Researcher: The target is the 8-oxo-dGTP pyrophosphatase MutT from Microbacteriaceae, whose residues take no prefix: MTAVVQVDDRFLVARQRDSGLWSLVGGSIEPGEEPEAALLREVREELGVPVAVRGIVGAYGGAALETSYPNGDRVGYVTIAYRCEPASTDFALEPSELIETRWVTQADIAGLDRHRWIDDVLEDAVRTAP

The starting antibody Fv, numbered sequentially along its heavy (H:) and light (L:) chains, is: VH: QVQLVQSGAEVKKPGASVKVSCKASGYGYMDNNIHWVRQAPGQGLEYMGWINFEGGIANYAQKFQGRVTMTRDTSISTVYMEVRRLRSDDTAVYYCATNFDLTYVWGQGTLVTVSS VL: DIVMTQSPSSLSASVGDRVTITCRASQNIRSALHWYQHEPGKAPKLLIYAASTLQGGVTSRFSGSGSGTDFTLTISTLQPEDFATYYCLQNRYEPSTFGGGTKVDIK

The predicted pose of the binder on its target:
Amino acid sequence: MTAVVQVDDRFLVARQRDSGLWSLVGGSIEPGEEPEAALLREVREELGVPVAVRGIVGAYGGAALETSYPNGDRVGYVTIAYRCEPASTDFALEPSELIETRWVTQADIAGLDRHRWIDDVLEDAVRTAP
Amino acid sequence: QVQLVQSGAEVKKPGASVKVSCKASGYGYMDNNIHWVRQAPGQGLEYMGWINFEGGIANYAQKFQGRVTMTRDTSISTVYMEVRRLRSDDTAVYYCATNFDLTYVWGQGTLVTVSS
Amino acid sequence: DIVMTQSPSSLSASVGDRVTITCRASQNIRSALHWYQHEPGKAPKLLIYAASTLQGGVTSRFSGSGSGTDFTLTISTLQPEDFATYYCLQNRYEPSTFGGGTKVDIK
């Protein structure tokens, strides 16, 4: 699940502690958990604030979201990106997962060391903005 | 301001290894990835890969898989790039670079010469 | 890997000329295309990032345009310090890849 948190023309990106790469906030669905509930839980855990889900930006997968594990397994991840409105921009980051956050324009994202699939998500978010 | 200072020029024989260091200093340097780029004489720029400074995870361009190893030592703010089984066409200037706050900072370059 | 094809590979020009350099990606890279200036003996210098955004401290004589697969760097009025080699770099897909370069020489 992926959260597209937006204020004006800027999007929230977060730098992941384990990879050093910029990405969107989100995480995996737990067994028996609905997708939107998983998103809300992950955003609360990572940012320390609630968000309101305003819609779906898109679904993403393919080669950019493929991972090969040492045991020979090849996994293709799928994520659903939700448009989110934060209740507050005064975040309390989860330090074991995130280094920092930044508000960036869609144009500026290409200048960051990032998980490159998020380029498609932000382009779609700009194109589908109400 | 982030600064990157690289180790000095090296002369090596074919079949040897070379390890180039890149020392970071300044505000915020530990949170960035360090990229490696080289340029052989008379050739264009060639992207080699990157290493995450804090976590030590590296990503290599396919051409360099198996011959290049990137490591870091966080206690001295330094990353290393090692090329093994050197060939004459590994003669190049090697650059480290980082992206800090949408500003790209480059090391001064390290000339590695491979000759018999 | 994404192949970046620069054109021309070299050109000769005079101070004051308008110079146009193109870069074509082997597949859609959106706006993840960056332009570098490189003089021998110096580190490369970022001029334009995200296809069209001028890096801080870079003269406005440089401009970039394009999206998708076709991109252009323009030097509006060539100056003596602009004689260098110019490279495009894509960072949409791993690994990042440079174009072959365009050398701009004095006519």
């Amino acid at each position: 699940m992926t959260a597209v948190v937006q204020v004006d023309d800027r999007f929230l990106v977060a730098r992941q502690r384990d990879s050093g790469l910029w990405s969107l906030v989100g995480g995996s669905i737990e067994p028996g958990e609905e997708p939107e509930a998983a998103l809300l839980r992950e955003v609360r855990e990572e940012l320390g604030v609630p968000v309101a889900v305003r819609g779906i930006v898109g679904a993403y997968g393919g080669a950019a979201l493929e991972t090969s594990y040492p045991n020979g397994d090849r996994v293709g991840y799928v994520t659903i990106a939700y448009r989110c409105e934060p209740a507050s921009t005064d975040f309390a980051l989860e330090p074991s997962e995130l280094i920092e956050t930044r508000w960036v324009t869609q144009a500026d994202i290409a200048g960051l060391d990032r998980h490159r699939w998020i380029d498609d998500v932000l382009e779609d978010a700009v194109r589908t903005a109400p | 301001q982030v600064q990157l200072v690289q180790s000095g020029a090296e002369v090596k024989k074919p079949g040897a290894s070379v390890k180039v260091s890149c020392k970071a200093s300044g505000y915020g340097y530990m949170d960035n990835n360090i990229h490696w780029v080289r340029q052989a004489p008379g050739q264009g720029l060639e992207y080699m890969g990157w290493i995450n400074f804090e976590g030590g995870i590296a990503n290599y361009a396919q051409k360099f898989q198996g011959r290049v190893t990137m490591t870091r030592d966080t206690s001295i703010s330094t990353v290393y790039m090692e090329v093994r089984r050197l060939r004459s066409d590994d003669t190049a200037v090697y650059y480290c670079a980082t992206n800090f706050d949408l500003t790209y900072v480059w090391g001064q370059g390290t000339l590695v010469t491979v000759s018999s | 890997d994404i192949v970046m094809t620069q054109s021309p590979s070299s050109l000769s020009a005079s101070v004051g000329d308008r110079v146009t350099i193109t870069c074509r990606a082997s597949q859609n890279i959106r706006s993840a295309l960056h332009w570098y200036q490189h003089e021998p003996g110096k580190a490369p210098k970022l001029l334009i990032y995200a296809a069209s955004t001028l890096q801080g401290g870079v003269t406005s004589r440089f401009s970039g345009s394009g999206s998708g697969t076709d991109f252009t760097l323009t030097i509006s009025t060539l100056q003596p310090e602009d004689f260098a080699t110019y490279y495009c770099l894509q960072n949409r897909y791993e690994p990042s890849t440079f174009g072959g370069g365009t050398k701009v020489d004095i006519k």

Modeller: All the complexes here are computed, so structures and binding outcomes are predictions, not measurements.

Researcher: The first mutant changes H:aspartate 101 to glutamate and L:glutamate 94 to aspartate. The old residues form salt bridges with Arg102 and Arg116, respectively. Would this strengthen the grip?

Modeller: No, predicted binding stays roughly level, so the parent sequence stands. L:Asp94 keeps its bridge, while H:Glu101 only grazes Arg102, suggesting that bridge is dispensable.

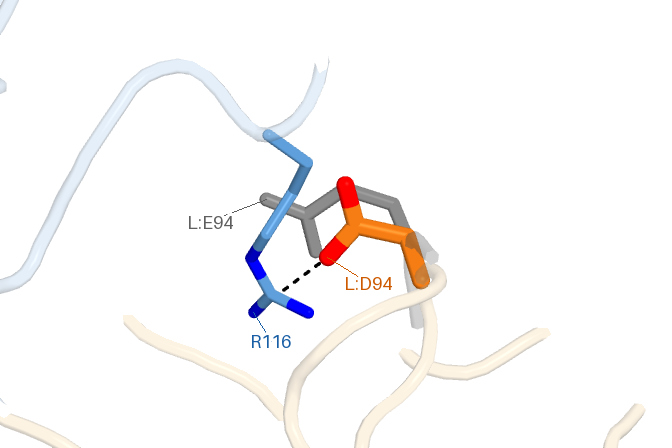
L:Glutamate 94 to aspartate beside Arg116, with old side chains gray, new ones orange and target residues blue. Dashes in these pictures mark polar contacts in a single prediction; only those that persist from model to model count as bonds in the text.

Researcher: Should changing H:leucine 102 to phenylalanine and L:threonine 53 to lysine worsen binding? The leucine rests on Gly111, and the threonine brushes Ala107.

Modeller: No, it is predicted to bind better, and becomes the parent sequence. H:Phe102 spreads across Arg102, Asp108, Gly111 and Leu112, while L:Lys53 lies against Ala107 and pairs with Asp108. Broader packing, complementary charge or both may help.

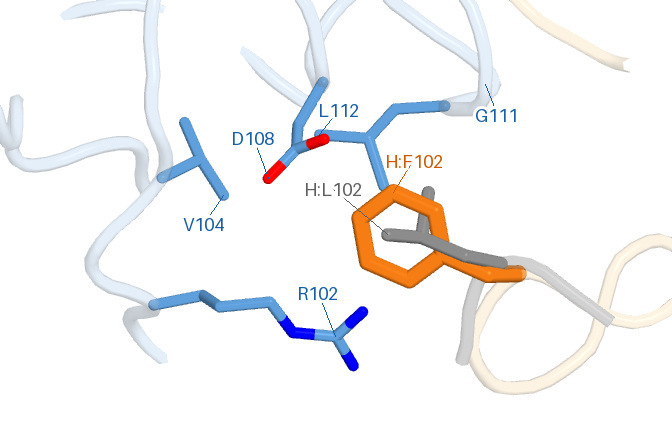
H:Leucine 102 to phenylalanine among Arg102, Asp108, Gly111 and Leu112.

Researcher: L:Arg30 bridges to Asp120 and Glu123, and L:Ser96 hydrogen-bonds to Arg116. Is a mutant with L:arginine 30 to leucine and L:serine 96 to glycine stronger or weaker?

Modeller: Far weaker, by prediction. L:Leu30 meets Glu123 without a charge, and L:Gly96 makes no lasting contact. L:Arg92 picks up Glu123 but releases the Arg116 backbone. The lost polar bonds probably explain it.

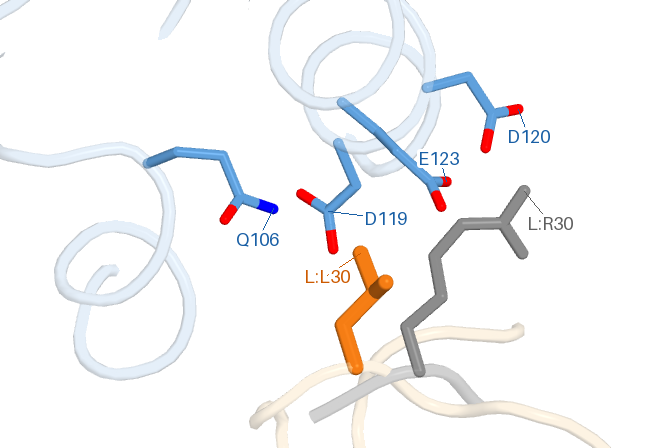
L:Arginine 30 to leucine near Asp120 and Glu123.

Researcher: Would one anticipate poorer binding from L:tyrosine 49 to phenylalanine with L:serine 96 to alanine? The tyrosine skims Asp108 and Gly111, and the serine bonds to Arg116.

Modeller: Yes, weaker binding is anticipated. L:Phe49 only skims Gly111, and Arg116 loses its bonds to L:96, L:Arg92 and L:Glu94. The serine hydroxyl may organize that network, though the tyrosine's could matter too.

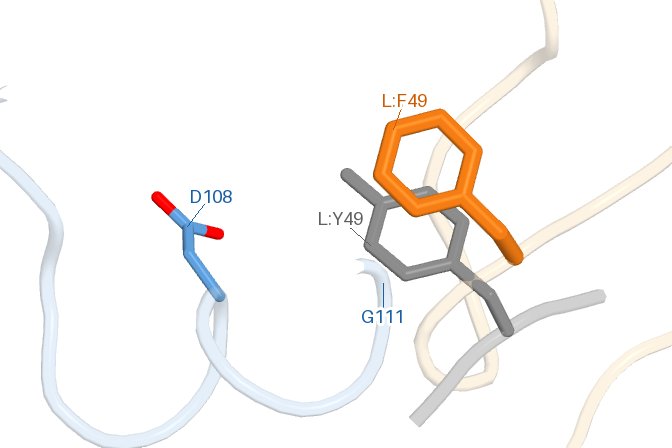
L:Tyrosine 49 to phenylalanine beside Asp108 and Gly111.

Researcher: H:Asn33 lightly touches Ser19, Gly20, Leu21 and Asp113, and L:Arg30 holds its acidic pair. Would H:asparagine 33 to aspartate with L:arginine 30 to tyrosine tighten the grip?

Modeller: No, the modelled grip is far weaker. H:Asp33 sits near Asp113, where repulsion is likely, and L:Tyr30 packs on Glu123 without salt bridges. New bridges from H:Asp31 to Arg15 and L:Arg92 to Glu123 apparently cannot compensate.

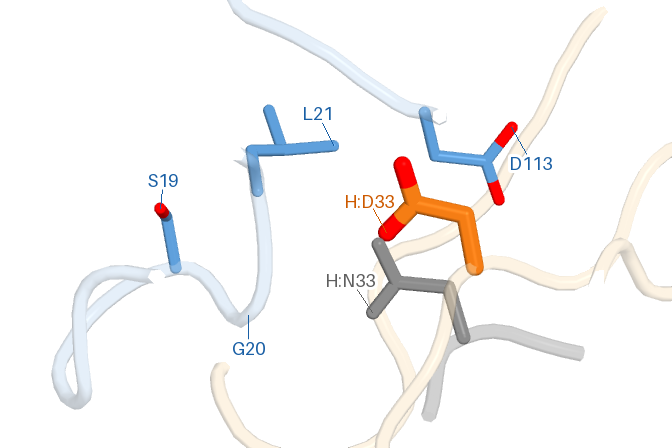
H:Asparagine 33 to aspartate near Ser19, Leu21 and Asp113.

Researcher: Should L:serine 31 to arginine with L:alanine 50 to glutamate bind worse? Both old residues graze Ala110, and the alanine also grazes Ala107.

Modeller: Yes, far worse in the prediction, with no reliable placement on the target. Contacts therefore cannot explain it, though an acid near Asp108 may be unwelcome.

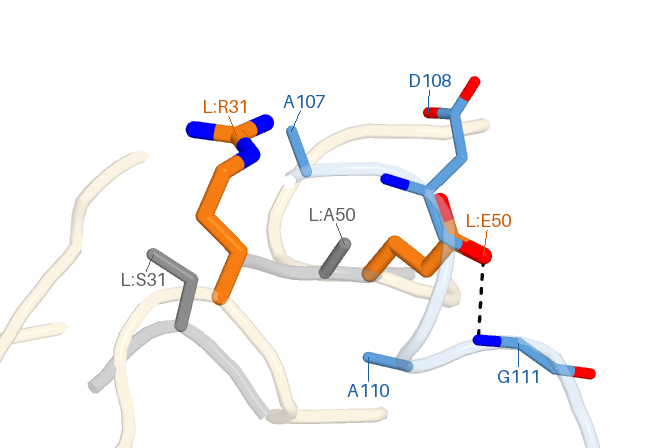
L:Alanine 50 to glutamate and L:serine 31 to arginine near Ala107, Asp108 and Ala110.

Researcher: H:Asn32 hydrogen-bonds to Arg15, and H:Asn33 sits by Ser19 through Leu21. Does H:asparagine 32 to tyrosine with H:asparagine 33 to histidine make a stronger or weaker candidate?

Modeller: Weaker, the model suggests. H:His33 settles against Leu21, but H:Tyr32 hardly reaches Arg15. The packing may not repay the lost hydrogen bond.

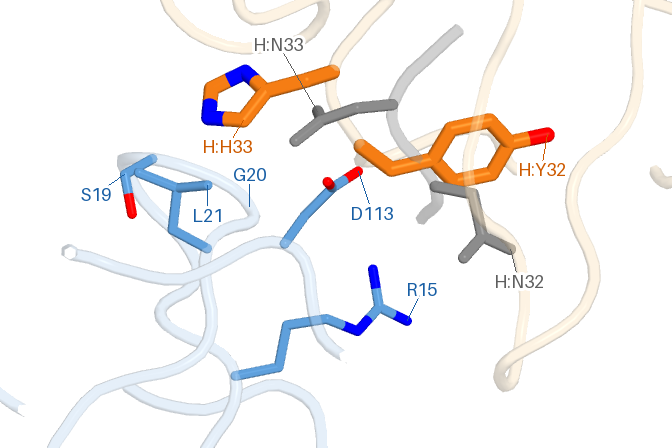
H:Asparagine 32 to tyrosine and H:asparagine 33 to histidine near Arg15 and Leu21.

Researcher: Would one expect less binding from L:alanine 32 to lysine with L:lysine 53 to leucine? The alanine brushes Ala110, Arg114 and Asp119, and the lysine pairs with Asp108.

Modeller: Yes, much weaker binding is expected, and the docking is uncertain. Leucine cannot keep the salt bridge, and L:Lys32 might crowd Arg114.

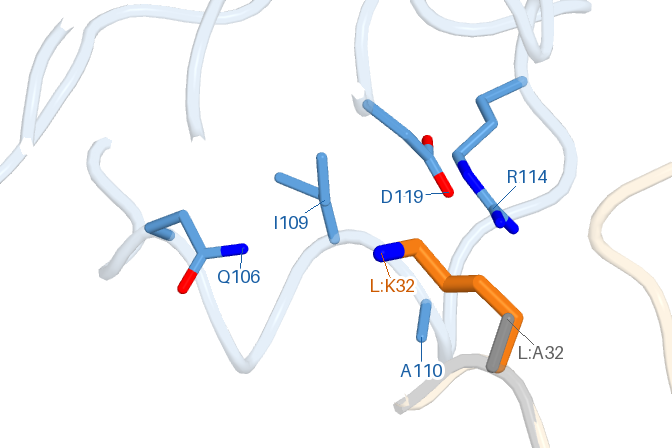
L:Alanine 32 to lysine, laid onto the parent sequence's pose near Ala110, Arg114 and Asp119.

Researcher: L:Arg92 bridges to Asp120, packs against Asp119 and bonds to the backbone of Arg116, L:Ser96's partner. Would L:arginine 92 to threonine with L:serine 96 to tyrosine strengthen the grip?

Modeller: No, predicted binding falls sharply, leaving no trustworthy pose. Threonine lacks arginine's reach and charge, and tyrosine may be too large beside Arg116.

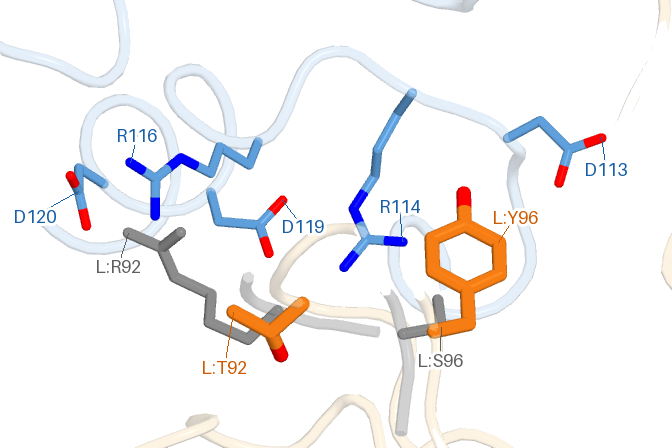
L:Arginine 92 to threonine and L:serine 96 to tyrosine near Arg116, Asp119 and Asp120.

Researcher: Should H:aspartate 101 to glutamate with L:serine 31 to glycine bind worse? The aspartate pairs with Arg102, and the serine grazes Ala110.

Modeller: No, it is predicted to be about the same, and is not kept. L:Gly31 still grazes Ala110, while H:Glu101 has no stable partner. Again, the Arg102 bridge looks optional.

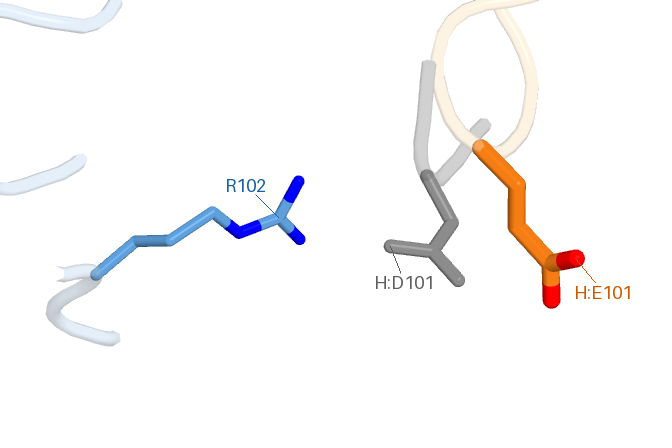
H:Aspartate 101 to glutamate beside Arg102.

Researcher: L:Ala32 lies by Ala110, Arg114 and Asp119, and L:Tyr93 bonds to Arg116 through its backbone. Is L:alanine 32 to tryptophan with L:tyrosine 93 to glutamine stronger or weaker?

Modeller: Far weaker by prediction, without a dependable complex. Both larger replacements at L:32 accompany this result, hinting at limited room, although neither comes alone.

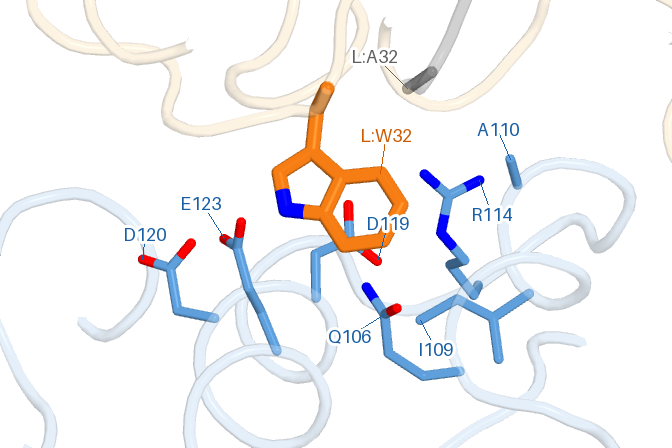
L:Alanine 32 to tryptophan near Ala110, Arg114 and Asp119.

Researcher: Would one anticipate poorer binding from H:asparagine 52 to serine with L:serine 31 to phenylalanine? The asparagine rests on Ser19 and bonds to its backbone, and the serine skims Ala110.

Modeller: No, better binding is anticipated, and both substitutions enter the parent sequence. H:Ser52 and H:Gly55 bond to the Asp18 backbone, H:Asn33 packs against Gly20, and L:Phe31 covers Ala107. The smaller serine may let the target's loop nestle closer, though the ring could also contribute.

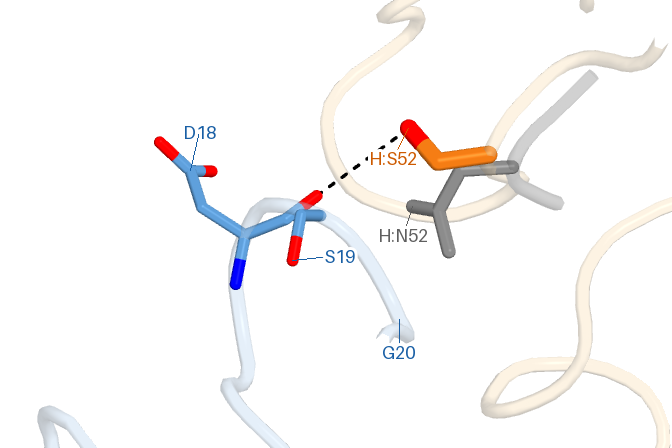
H:Asparagine 52 to serine beside Asp18, Ser19 and Gly20.

Researcher: H:Asn33 now bonds to the Ser19 backbone, and H:Ser52 to that of Asp18. Would H:asparagine 33 to arginine with H:serine 52 to valine strengthen the grip?

Modeller: No, it weakens the predicted grip. H:Arg33 reaches Leu21 and Asp113 but approaches the like-charged Arg116. H:Val52 cannot offer serine's hydrogen bond, and the H:Gly55 bond and H:Trp50's packing on Leu21 also vanish, suggesting a looser fit.

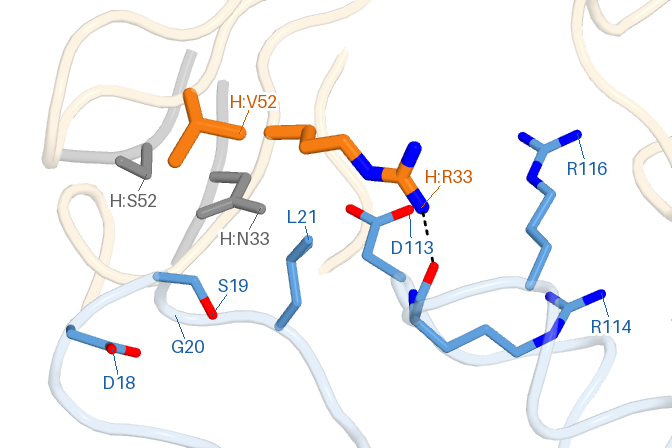
H:Asparagine 33 to arginine and H:serine 52 to valine near Asp18, Ser19, Asp113 and Arg116.

Researcher: Should H:aspartate 31 to tyrosine with L:serine 96 to aspartate bind worse? The aspartate packs against Ile99 and bonds through its backbone to Arg15, while the serine bonds to Arg116.

Modeller: No, it is predicted to bind better, and becomes the parent sequence. H:Tyr31 keeps both contacts, and L:Asp96 forms a salt bridge with Arg116, although L:Tyr93 loses its backbone bond there. The charge pair plausibly helps, and a ring may suit hydrophobic Ile99.

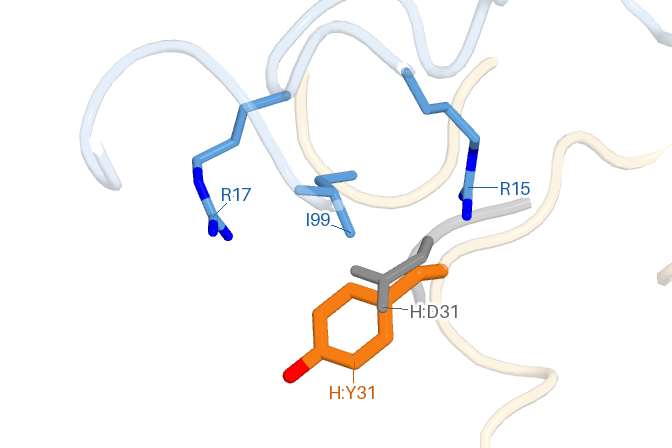
H:Aspartate 31 to tyrosine near Arg15, Arg17 and Ile99.

Researcher: H:Tyr29 has no regular target contact, and H:Asn99 bonds to the Gly111 backbone. Is H:tyrosine 29 to phenylalanine with H:asparagine 99 to lysine stronger or weaker?

Modeller: Weaker, by prediction. H:Phe29 stays clear of the target and H:Lys99 keeps the bond, so the contacts leave this unexplained.

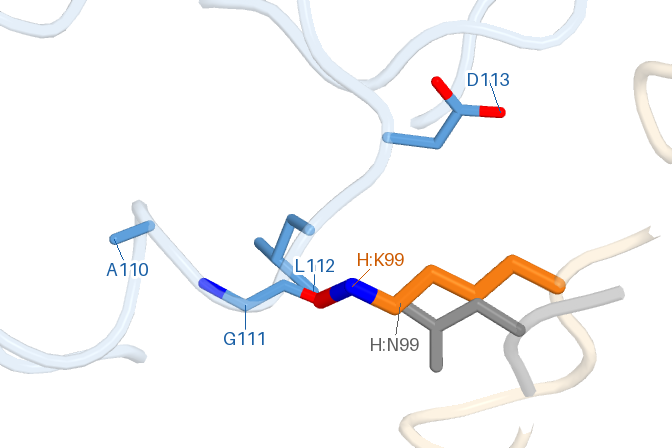
H:Asparagine 99 to lysine beside Gly111 and Asp113.

Researcher: Which design comes out best?

Modeller: It carries H:Tyr31, H:Ser52, H:Phe102, L:Phe31, L:Lys53 and L:Asp96, and is predicted to bind far better than the start, with a confidently modelled interface: VH: QVQLVQSGAEVKKPGASVKVSCKASGYGYMYNNIHWVRQAPGQGLEYMGWISFEGGIANYAQKFQGRVTMTRDTSISTVYMEVRRLRSDDTAVYYCATNFDFTYVWGQGTLVTVSS VL: DIVMTQSPSSLSASVGDRVTITCRASQNIRFALHWYQHEPGKAPKLLIYAASKLQGGVTSRFSGSGSGTDFTLTISTLQPEDFATYYCLQNRYEPDTFGGGTKVDIK

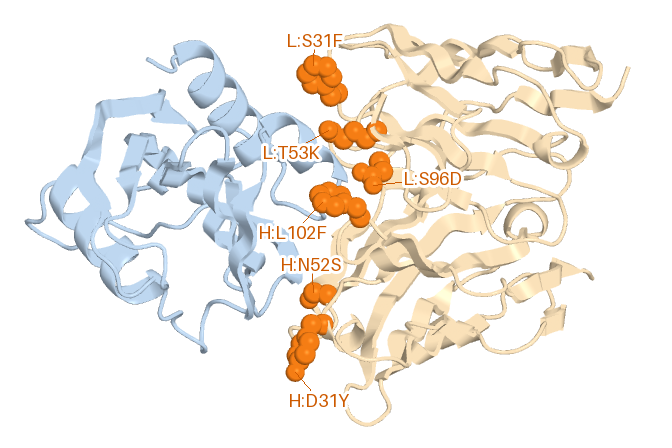
The whole final complex, with the target pale blue, the binder pale orange and changed side chains as orange spheres.

Researcher: What does this target want from a binder?

Modeller: Substitutions come in pairs, so individual credit is uncertain, but the predictions favor matched charges: acids at L:94 and L:96 around Arg116, arginines at L:30 and L:92 for Glu123 and Asp120, and lysine at L:53 for Asp108. They favor aromatic rings at H:102 over Gly111 and Leu112, at H:31 against Ile99, and perhaps at L:31. Compact polar residues suit the region from Arg15 to Gly20, namely asparagines at H:32 and H:33 and serine at H:52. Unchanged supports include H:His35 on Asp113, H:Trp50 on Leu21, H:Glu54 on Arg17, H:Asn99 on Gly111, and L:Asn91 on Ala110, Arg114 and Arg116.

The predictions disfavor bulk at L:32, either charge at H:33, removing the light chain's salt bridges, and leaving L:96 without a small polar or acidic side chain for Arg116.